# A minibinder against an Imm33-like domain-containing protein

The target is an Imm33-like domain-containing protein from *Hymenobacter*.

Target sequence: MAGFESFVEAQQQVCAAFDVEWKPFGFDAIVGVSRNLGQVPPTHGLRLVSEQDGVEWFLWSGEYTDADDFFEPVHASHLIERAPKVIRYLALSSGFRFLIDDAGYEDVWFDEALLLP

Starting minibinder: NASREAERELARRLAPVIASARRDLERLARENPGEEIIERYFRALDEIIEEAVRGEPGKRERVIRRLERLVGMIFRLKLVKNMRRLREEREQ

Folding the sequences together gives this model.
């Protein structure tokens, strides 16, 4: 299968493209994912700060809703099958967001509101 | 005149956003009683409403930016609460 090293190289390339120091984001980390992740375009992600080894990345496809069970915790390794295209963004630092679709559209930006208290 | 027209446009533009923000804060408060950050966000929303009602010329863009920033902060807080919930579910 495409190796773990292939995903690391993609993360390094994305970090370089956005002037972020690469730090590993491993597949044992927990991410919050919508139940429909990878099933409909577009796919969104954002990274919050966590101070207690909590979930930092929130990833969803289609429309966000406020349902209590909208996000579920999974190991990032689940993304290899569910949404491999998001893995390259996961080494970006807190405050980053992305929006991608199935046709190659990509938007990556820093959202300072994510870091405000 | 132009001032009255600007006041009507601002009220129409902001009212649905303000109502949505208030609903989010009320839910956050019910689920997280006594948290000071939520109380601060209620006060910030009230200040934005008061400024919007005054309708001062030259302040329209400031009011809009303050509201947009607060909406983003509320969204972040909703996700922070989800982050804590997801961590707690893992420990069980």
């Amino acid at each position: 299968m495409a190796g773990f090293e292939s995903f690391v190289e993609a993360q390094q390339q994305v970090c370089a493209a956005f002037d972020v120091e690469w730090k590993p984001f491993g597949f044992d980390a927990i991410v919050g994912v919508s139940r429909n992740l990878g099933q409909v375009p577009p796919t969104h992600g954002l990274r919050l700060v966590s101070e207690q080894d909590g979930v930092e990345w929130f990833l969803w496809s289609g429309e966000y809703t406020d349902a209590d069970d909208f996000f579920e915790p999974v190991h990032a390794s689940h993304l290899i099958e569910r949404a491999p295209k998001v893995i390259r963004y996961l080494a970006l630092s807190s405050g980053f967001r992305f929006l991608i679709d199935d046709a190659g559209y990509e938007d990556v930006w820093f959202d300072e509101a994510l870091l405000l208290p | 005149n132009a001032s009255r027209e600007a006041e009507r446009e601002l009220a129409r533009r902001l009212a649905p956003v303000i109502a949505s923000a208030r609903r989010d804060l009320e839910r956050l408060a019910r689920e997280n009683p006594g948290e000071e950050i939520i109380e601060r966000y209620f006060r910030a929303l009230d200040e934005i409403i008061e400024e919007a009602v005054r309708g001062e010329p030259g302040k329209r863009e400031r009011v809009i930016r303050r509201l947009e920033r607060l909406v983003g902060m509320i969204f972040r807080l909703k996700l922070v609460k989800n982050m804590r919930r997801l961590r707690e579910e893992r420990e069980q």

All structures and binding effects here are computed predictions, not measurements.

## Helix 3 and the target's hydrophobic surface

The first candidate is R87F, and its predicted binding is better than that of the starting design. In binder helix 3, Arg87 only grazes target Gln52 and Gly54, whereas Phe87 rests against target Asp53, Val55 and Pro73. The ring probably covers the nonpolar valine and proline better than a flexible, charged chain can, although contacts also shift elsewhere. This candidate becomes the reference, the best design so far, on which new mutations are made and judged.

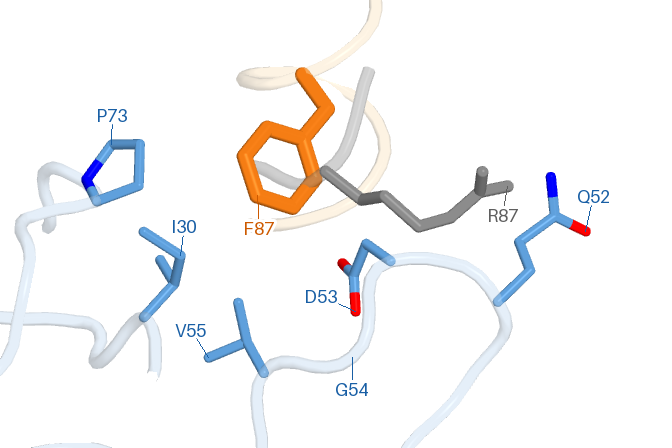
R87F near target Asp53, Val55 and Pro73, with the old side chain gray, the new one orange and target residues blue. The close-ups each come from a single predicted structure, whose polar contacts are dashed; the text follows the consensus of the predictions, so the two can differ.

F75W+R76M is expected to weaken binding greatly. In the reference, binder Phe75 lies against target Leu46, Trp60 and Tyr64. Binder Arg76 touches target Leu48 and Leu114, forms a salt bridge with Glu51 and hydrogen-bonds to the Leu116 backbone. The candidate has no reliable bound arrangement. Tryptophan may be too bulky, and methionine cannot replace arginine's polar contacts, but the two effects cannot be separated.

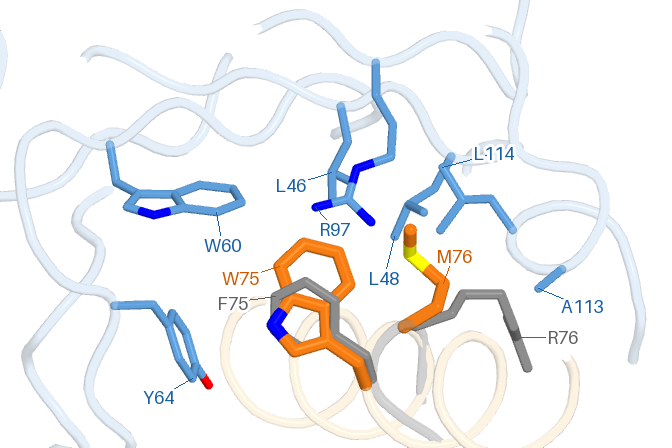
F75W+R76M overlaid on the reference pose, near target Leu46, Trp60, Tyr64 and Leu114.

Between the reference and R76N+L86H, the better predicted binder is the reference, by far. The candidate cannot be placed on the target with confidence. Asparagine is probably too short to span the partners of binder Arg76, while histidine alters the nonpolar contact between binder Leu86 and target Phe71. Either could be responsible.

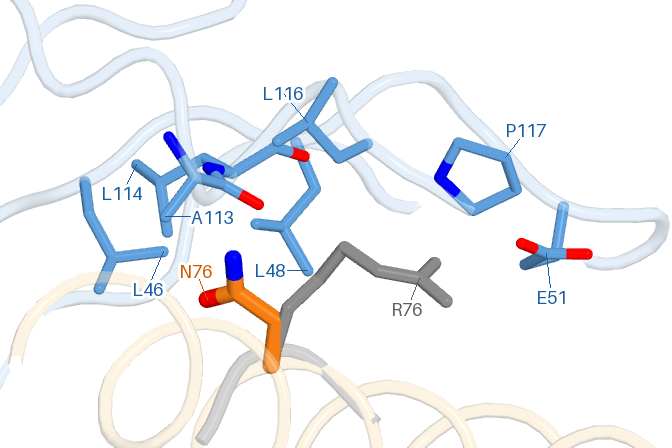
R76N overlaid on the reference pose, near target Leu48, Glu51, Leu114 and Leu116.

The L79V+M83Y candidate is predicted to lose much of its affinity. Binder Leu79 ordinarily sits among target Leu46, Phe58, Tyr64 and Phe71, and binder Met83 against target Val55, Phe58 and Pro73. Shortening one side chain while making the other bulky and rigid may spoil the fit around the shared Phe58. No trustworthy pose emerges to confirm this.

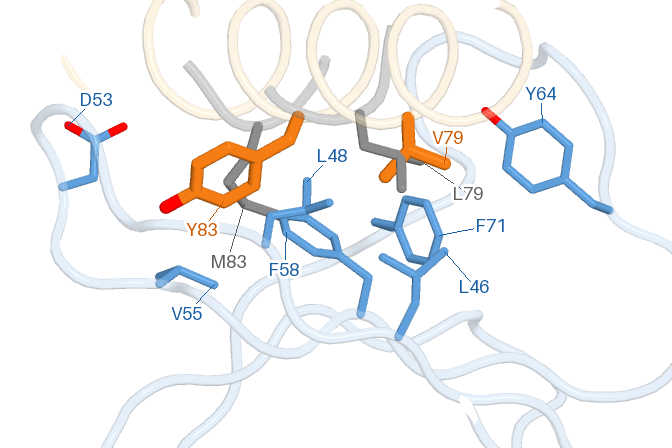
L79V+M83Y among target Leu46, Val55, Phe58 and Phe71.

## The acidic loop and nearby packing

Modelled binding after R27P deteriorates sharply, and the binder's placement becomes uncertain. Arg27, in binder helix 1, forms a salt bridge with Asp68 in an acidic target loop. Proline removes the charge and also tends to break helices, so the damage could come from either effect.

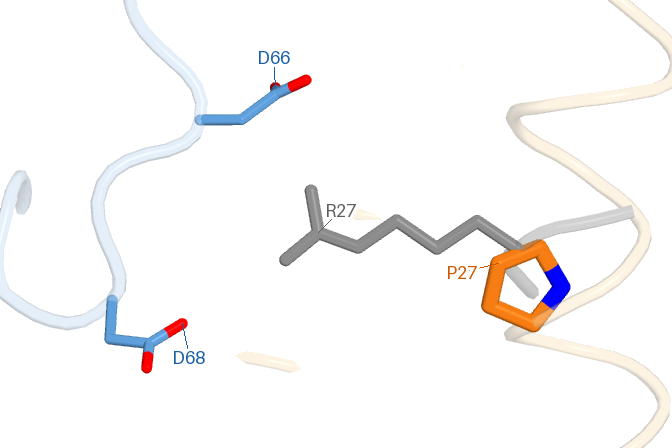
R27P beside target Asp66 and Asp68.

Bearing M73R+K78R, the binder is expected to bind far less strongly. In the reference, binder Met73 leans on target Ala113 and Leu116, and binder Lys78 pairs with target Asp66. The first mutation brings charge to a nonpolar contact, while the second keeps the charge but changes its shape. The first seems more disruptive, but without a dependable pose this is only a chemical guess.

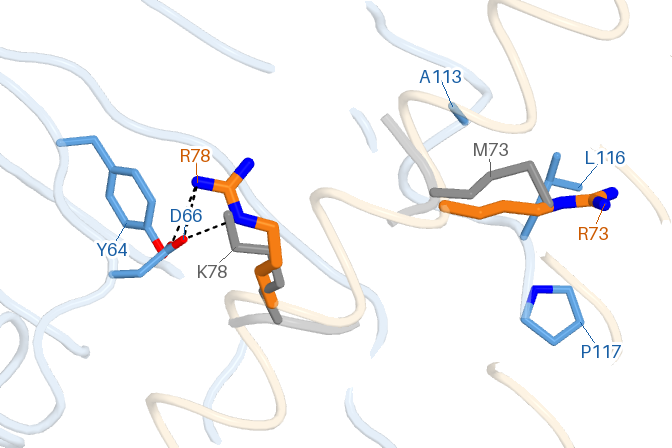
M73R+K78R near target Tyr64, Asp66, Ala113 and Leu116.

For R27K+K78A against the reference, the prediction is far worse, with no convincing complex. Both mutations affect salt bridges to the acidic loop. Alanine cannot pair with target Asp66, and lysine offers target Asp68 less reach and fewer hydrogen-bonding options than arginine. Together they may loosen the hold on this loop.

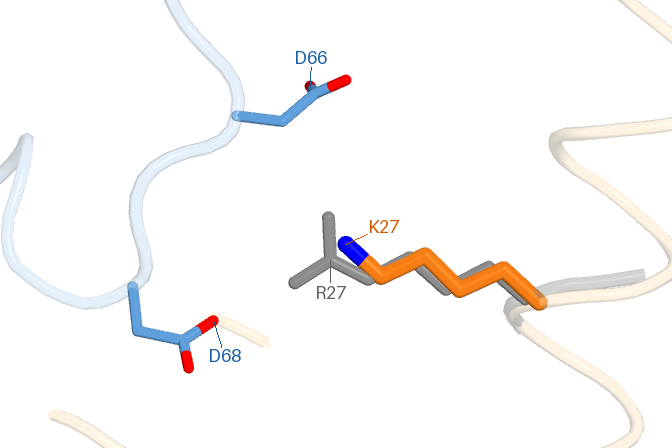
R27K overlaid on the reference pose, beside target Asp66 and Asp68.

## Along the binding face of helix 3

F75H+M83R is expected to weaken binding severely. Histidine makes the ring facing target Leu46, Trp60 and Tyr64 smaller and more polar, and arginine puts a charge where methionine meets target Val55 and Phe58. The model settles on no credible pose, plausibly because both surfaces prefer nonpolar partners.

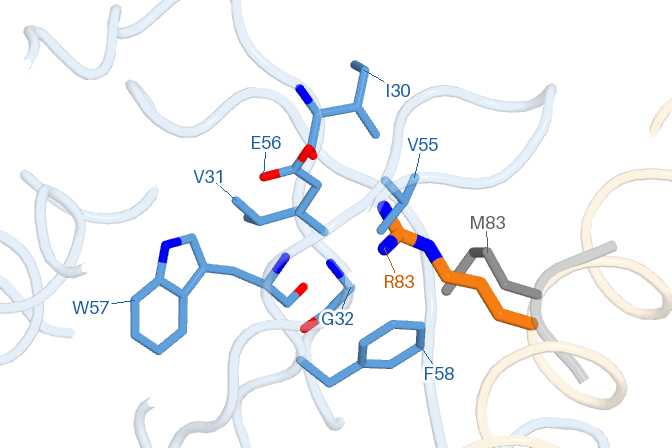
M83R overlaid on the reference pose, near target Ile30, Val55 and Phe58.

Of the reference and G72A+L86H, the better predicted binder is the candidate. Binder Ala72, like the glycine before it, only brushes target Ala113 and Leu114, now also Asp111, but it may steady the helix. Binder His86 trades leucine's packing against target Phe71 for a hydrogen bond to that residue's backbone and contact with target Pro73, which binder Arg90 gives up. Binder Lys78 and Leu79 gain contacts with target Tyr64 and Leu48, respectively.

Neither mutation can take sole credit, and both enter the reference. Since histidine is tolerated here, R76N looks the likelier cause of the earlier loss with R76N+L86H.

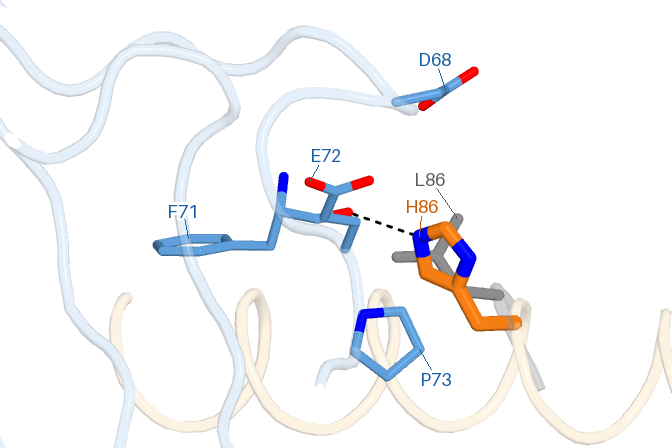
L86H beside target Phe71, Glu72 and Pro73.

The L14V+M73G candidate is predicted to lose a great deal of affinity. Binder position 14 makes no lasting target contact with either side chain, whereas Gly73 loses methionine's contacts with target Ala113 and Leu116. Lost packing and a more flexible helix could explain the result, though Val14 might also disturb the binder's fold.

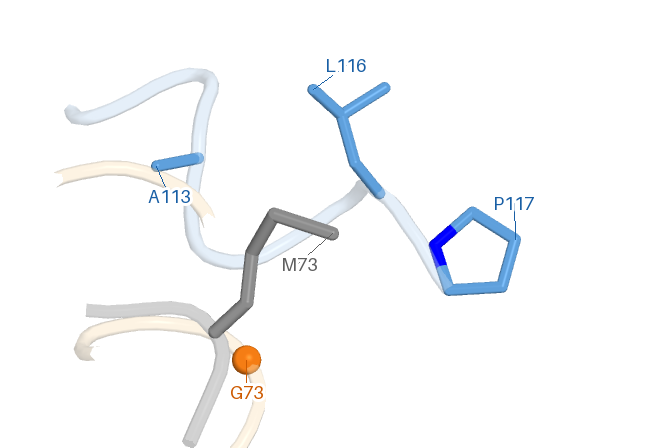
M73G near target Ala113, Leu116 and Pro117.

Computed binding after V80R+N82Q improves. Binder Val80 simply touches target Glu51, while Arg80 keeps that contact, adds a salt bridge to it and reaches target Leu48. Binder Asn82 hydrogen-bonds to the backbone of target Asp68. Gln82, one methylene longer, instead bonds to the target backbone at Ala67, Phe70 and Phe71 and lies against Asp68 and Phe71. Binder Arg69 and Arg76 also gain contacts near the target's C-terminus. Matching charge and longer reach may both help, and the pair joins the reference.

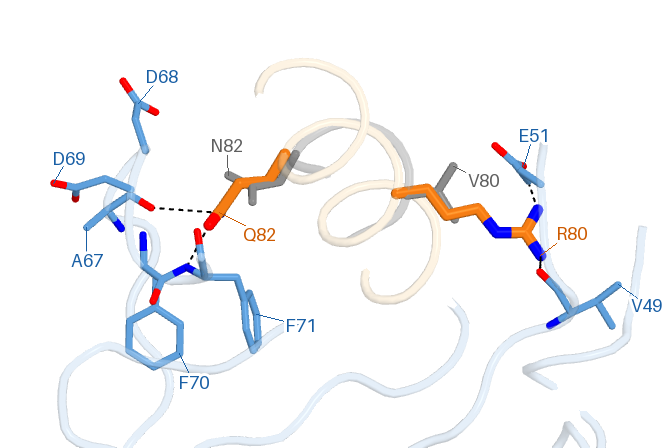
V80R+N82Q near target Glu51, Ala67, Asp68, Phe70 and Phe71.

Bearing R27M+A72V, the binder is modelled to bind much less strongly, and in a different pose. Binder Met27 loses arginine's salt bridge with target Asp68 and its hydrogen bond to the Asp66 backbone. Binder Val72 now meets target Leu46, Leu48, Phe58 and Phe71, largely the surface that binder Leu79 covers in the reference. These new contacts therefore suggest a displaced binder, not an enlarged interface.

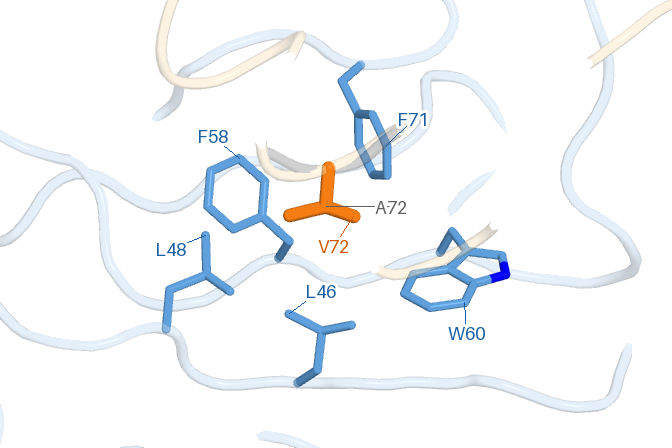
A72V with the earlier binder overlaid on the new pose, near target Leu46, Leu48, Phe58 and Phe71.

## Behind the interface

For A44L+L67I against the reference, predicted binding is about equivalent. Neither position, in binder helices 2 and 3, keeps contact with the target before or after. The fold apparently accommodates both nonpolar replacements, but they are not carried forward.

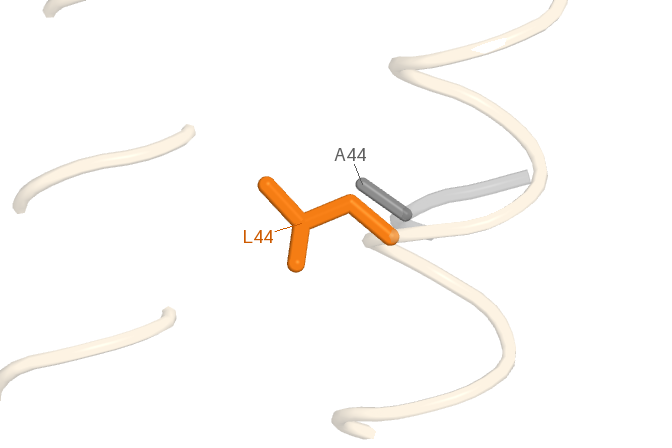
A44L, with no target residue close enough to draw.

R60A is expected to leave binding about as it is. Neither arginine nor alanine at this position in binder helix 3 engages the target steadily, which probably explains why the charge matters little. The reference keeps Arg60.

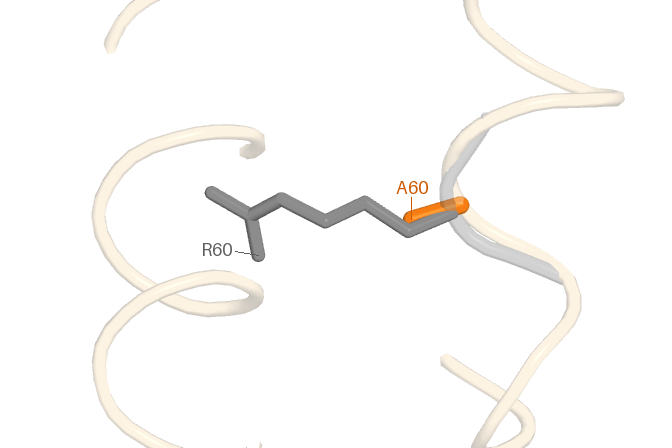
R60A, with no target residue near enough to show.

## The aromatic center

Between the reference and F75V+R84L, the predictions strongly favor the reference. Binder Arg84 only skims target Asp53, whereas binder Phe75 nestles against target Leu46, Trp60 and Tyr64. The candidate finds no reliable pose, and loss of the ring is the likelier cause, though it is not tested alone.

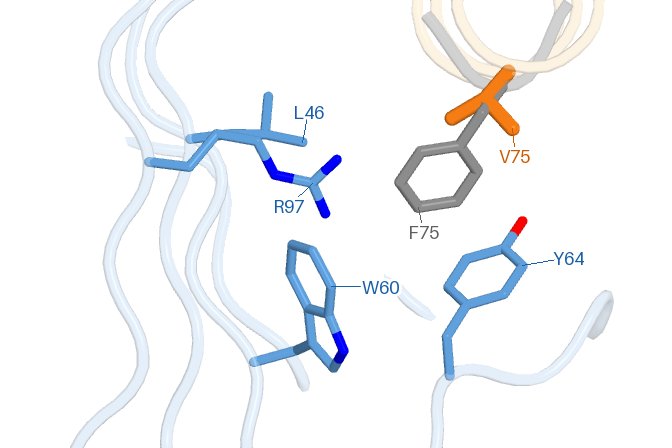
F75V overlaid on the reference pose, near target Leu46, Trp60 and Tyr64.

The L79A candidate is predicted to suffer a large loss of affinity. Binder Ala79 still touches target Phe58 and Phe71 but no longer reaches Leu46. The binder gains contacts with target Tyr64, Asp66 and Phe71 and loses others with Leu114, Leu116 and Pro117. This single mutation suggests that leucine's bulk both fills the center and seats the binder against the target's C-terminus.

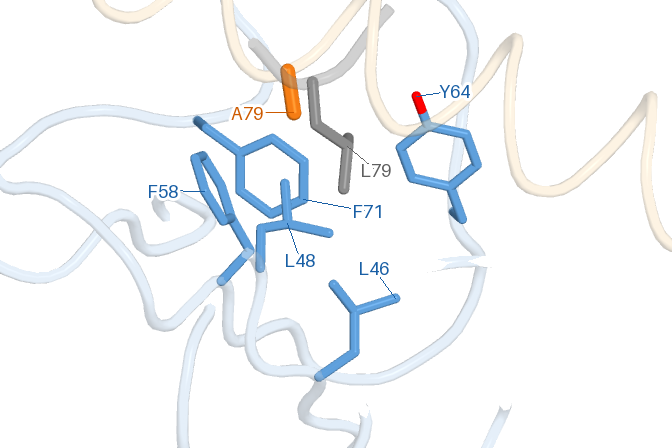
L79A among target Leu46, Phe58 and Phe71.

## The whole interface

The best design carries G72A+V80R+N82Q+L86H+R87F. It is predicted to bind far better than the starting design, and its interface is modelled with confidence.

Final sequence: NASREAERELARRLAPVIASARRDLERLARENPGEEIIERYFRALDEIIEEAVRGEPGKRERVIRRLERLVAMIFRLKLRKQMRRHFEEREQ

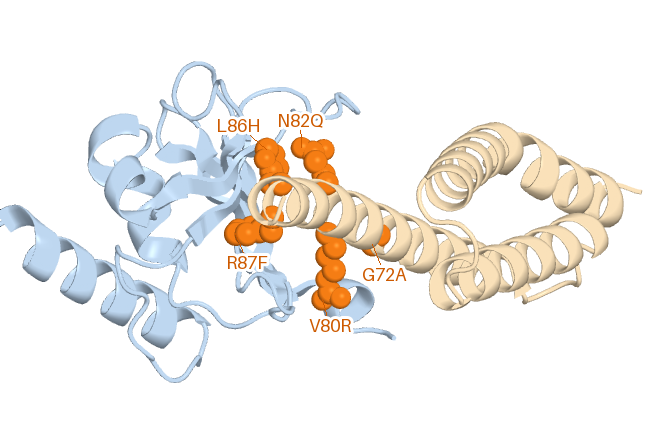
The final complex, with the target pale blue, the binder pale orange and side chains that differ from the start as orange spheres.

The predictions favor a nonpolar stripe on binder helix 3. Phe75, Leu79 and Met83 cover the target surface around Leu46, Phe58, Trp60 and Phe71, and binder Phe87 extends the stripe over target Val55 and Pro73. Leu79 and Phe87 have the clearest support, because each is tested alone.

Around this stripe, the predictions favor long side chains with matching chemistry. Binder Arg27 and Lys78 pair with target Asp68 and Asp66, and binder Arg80 with target Glu51. Binder Gln82 and His86 hydrogen-bond to the target backbone around Phe71, while binder Arg69, Met73 and Arg76 hold the target's C-terminal segment.

On this evidence, avoid shrinking binder Leu79 or putting proline at position 27. With less certainty, since the mutations come in pairs, avoid replacing binder Met73, Phe75, Arg76 or Met83, enlarging position 72 beyond alanine, or removing the positive charges that face the acidic loop.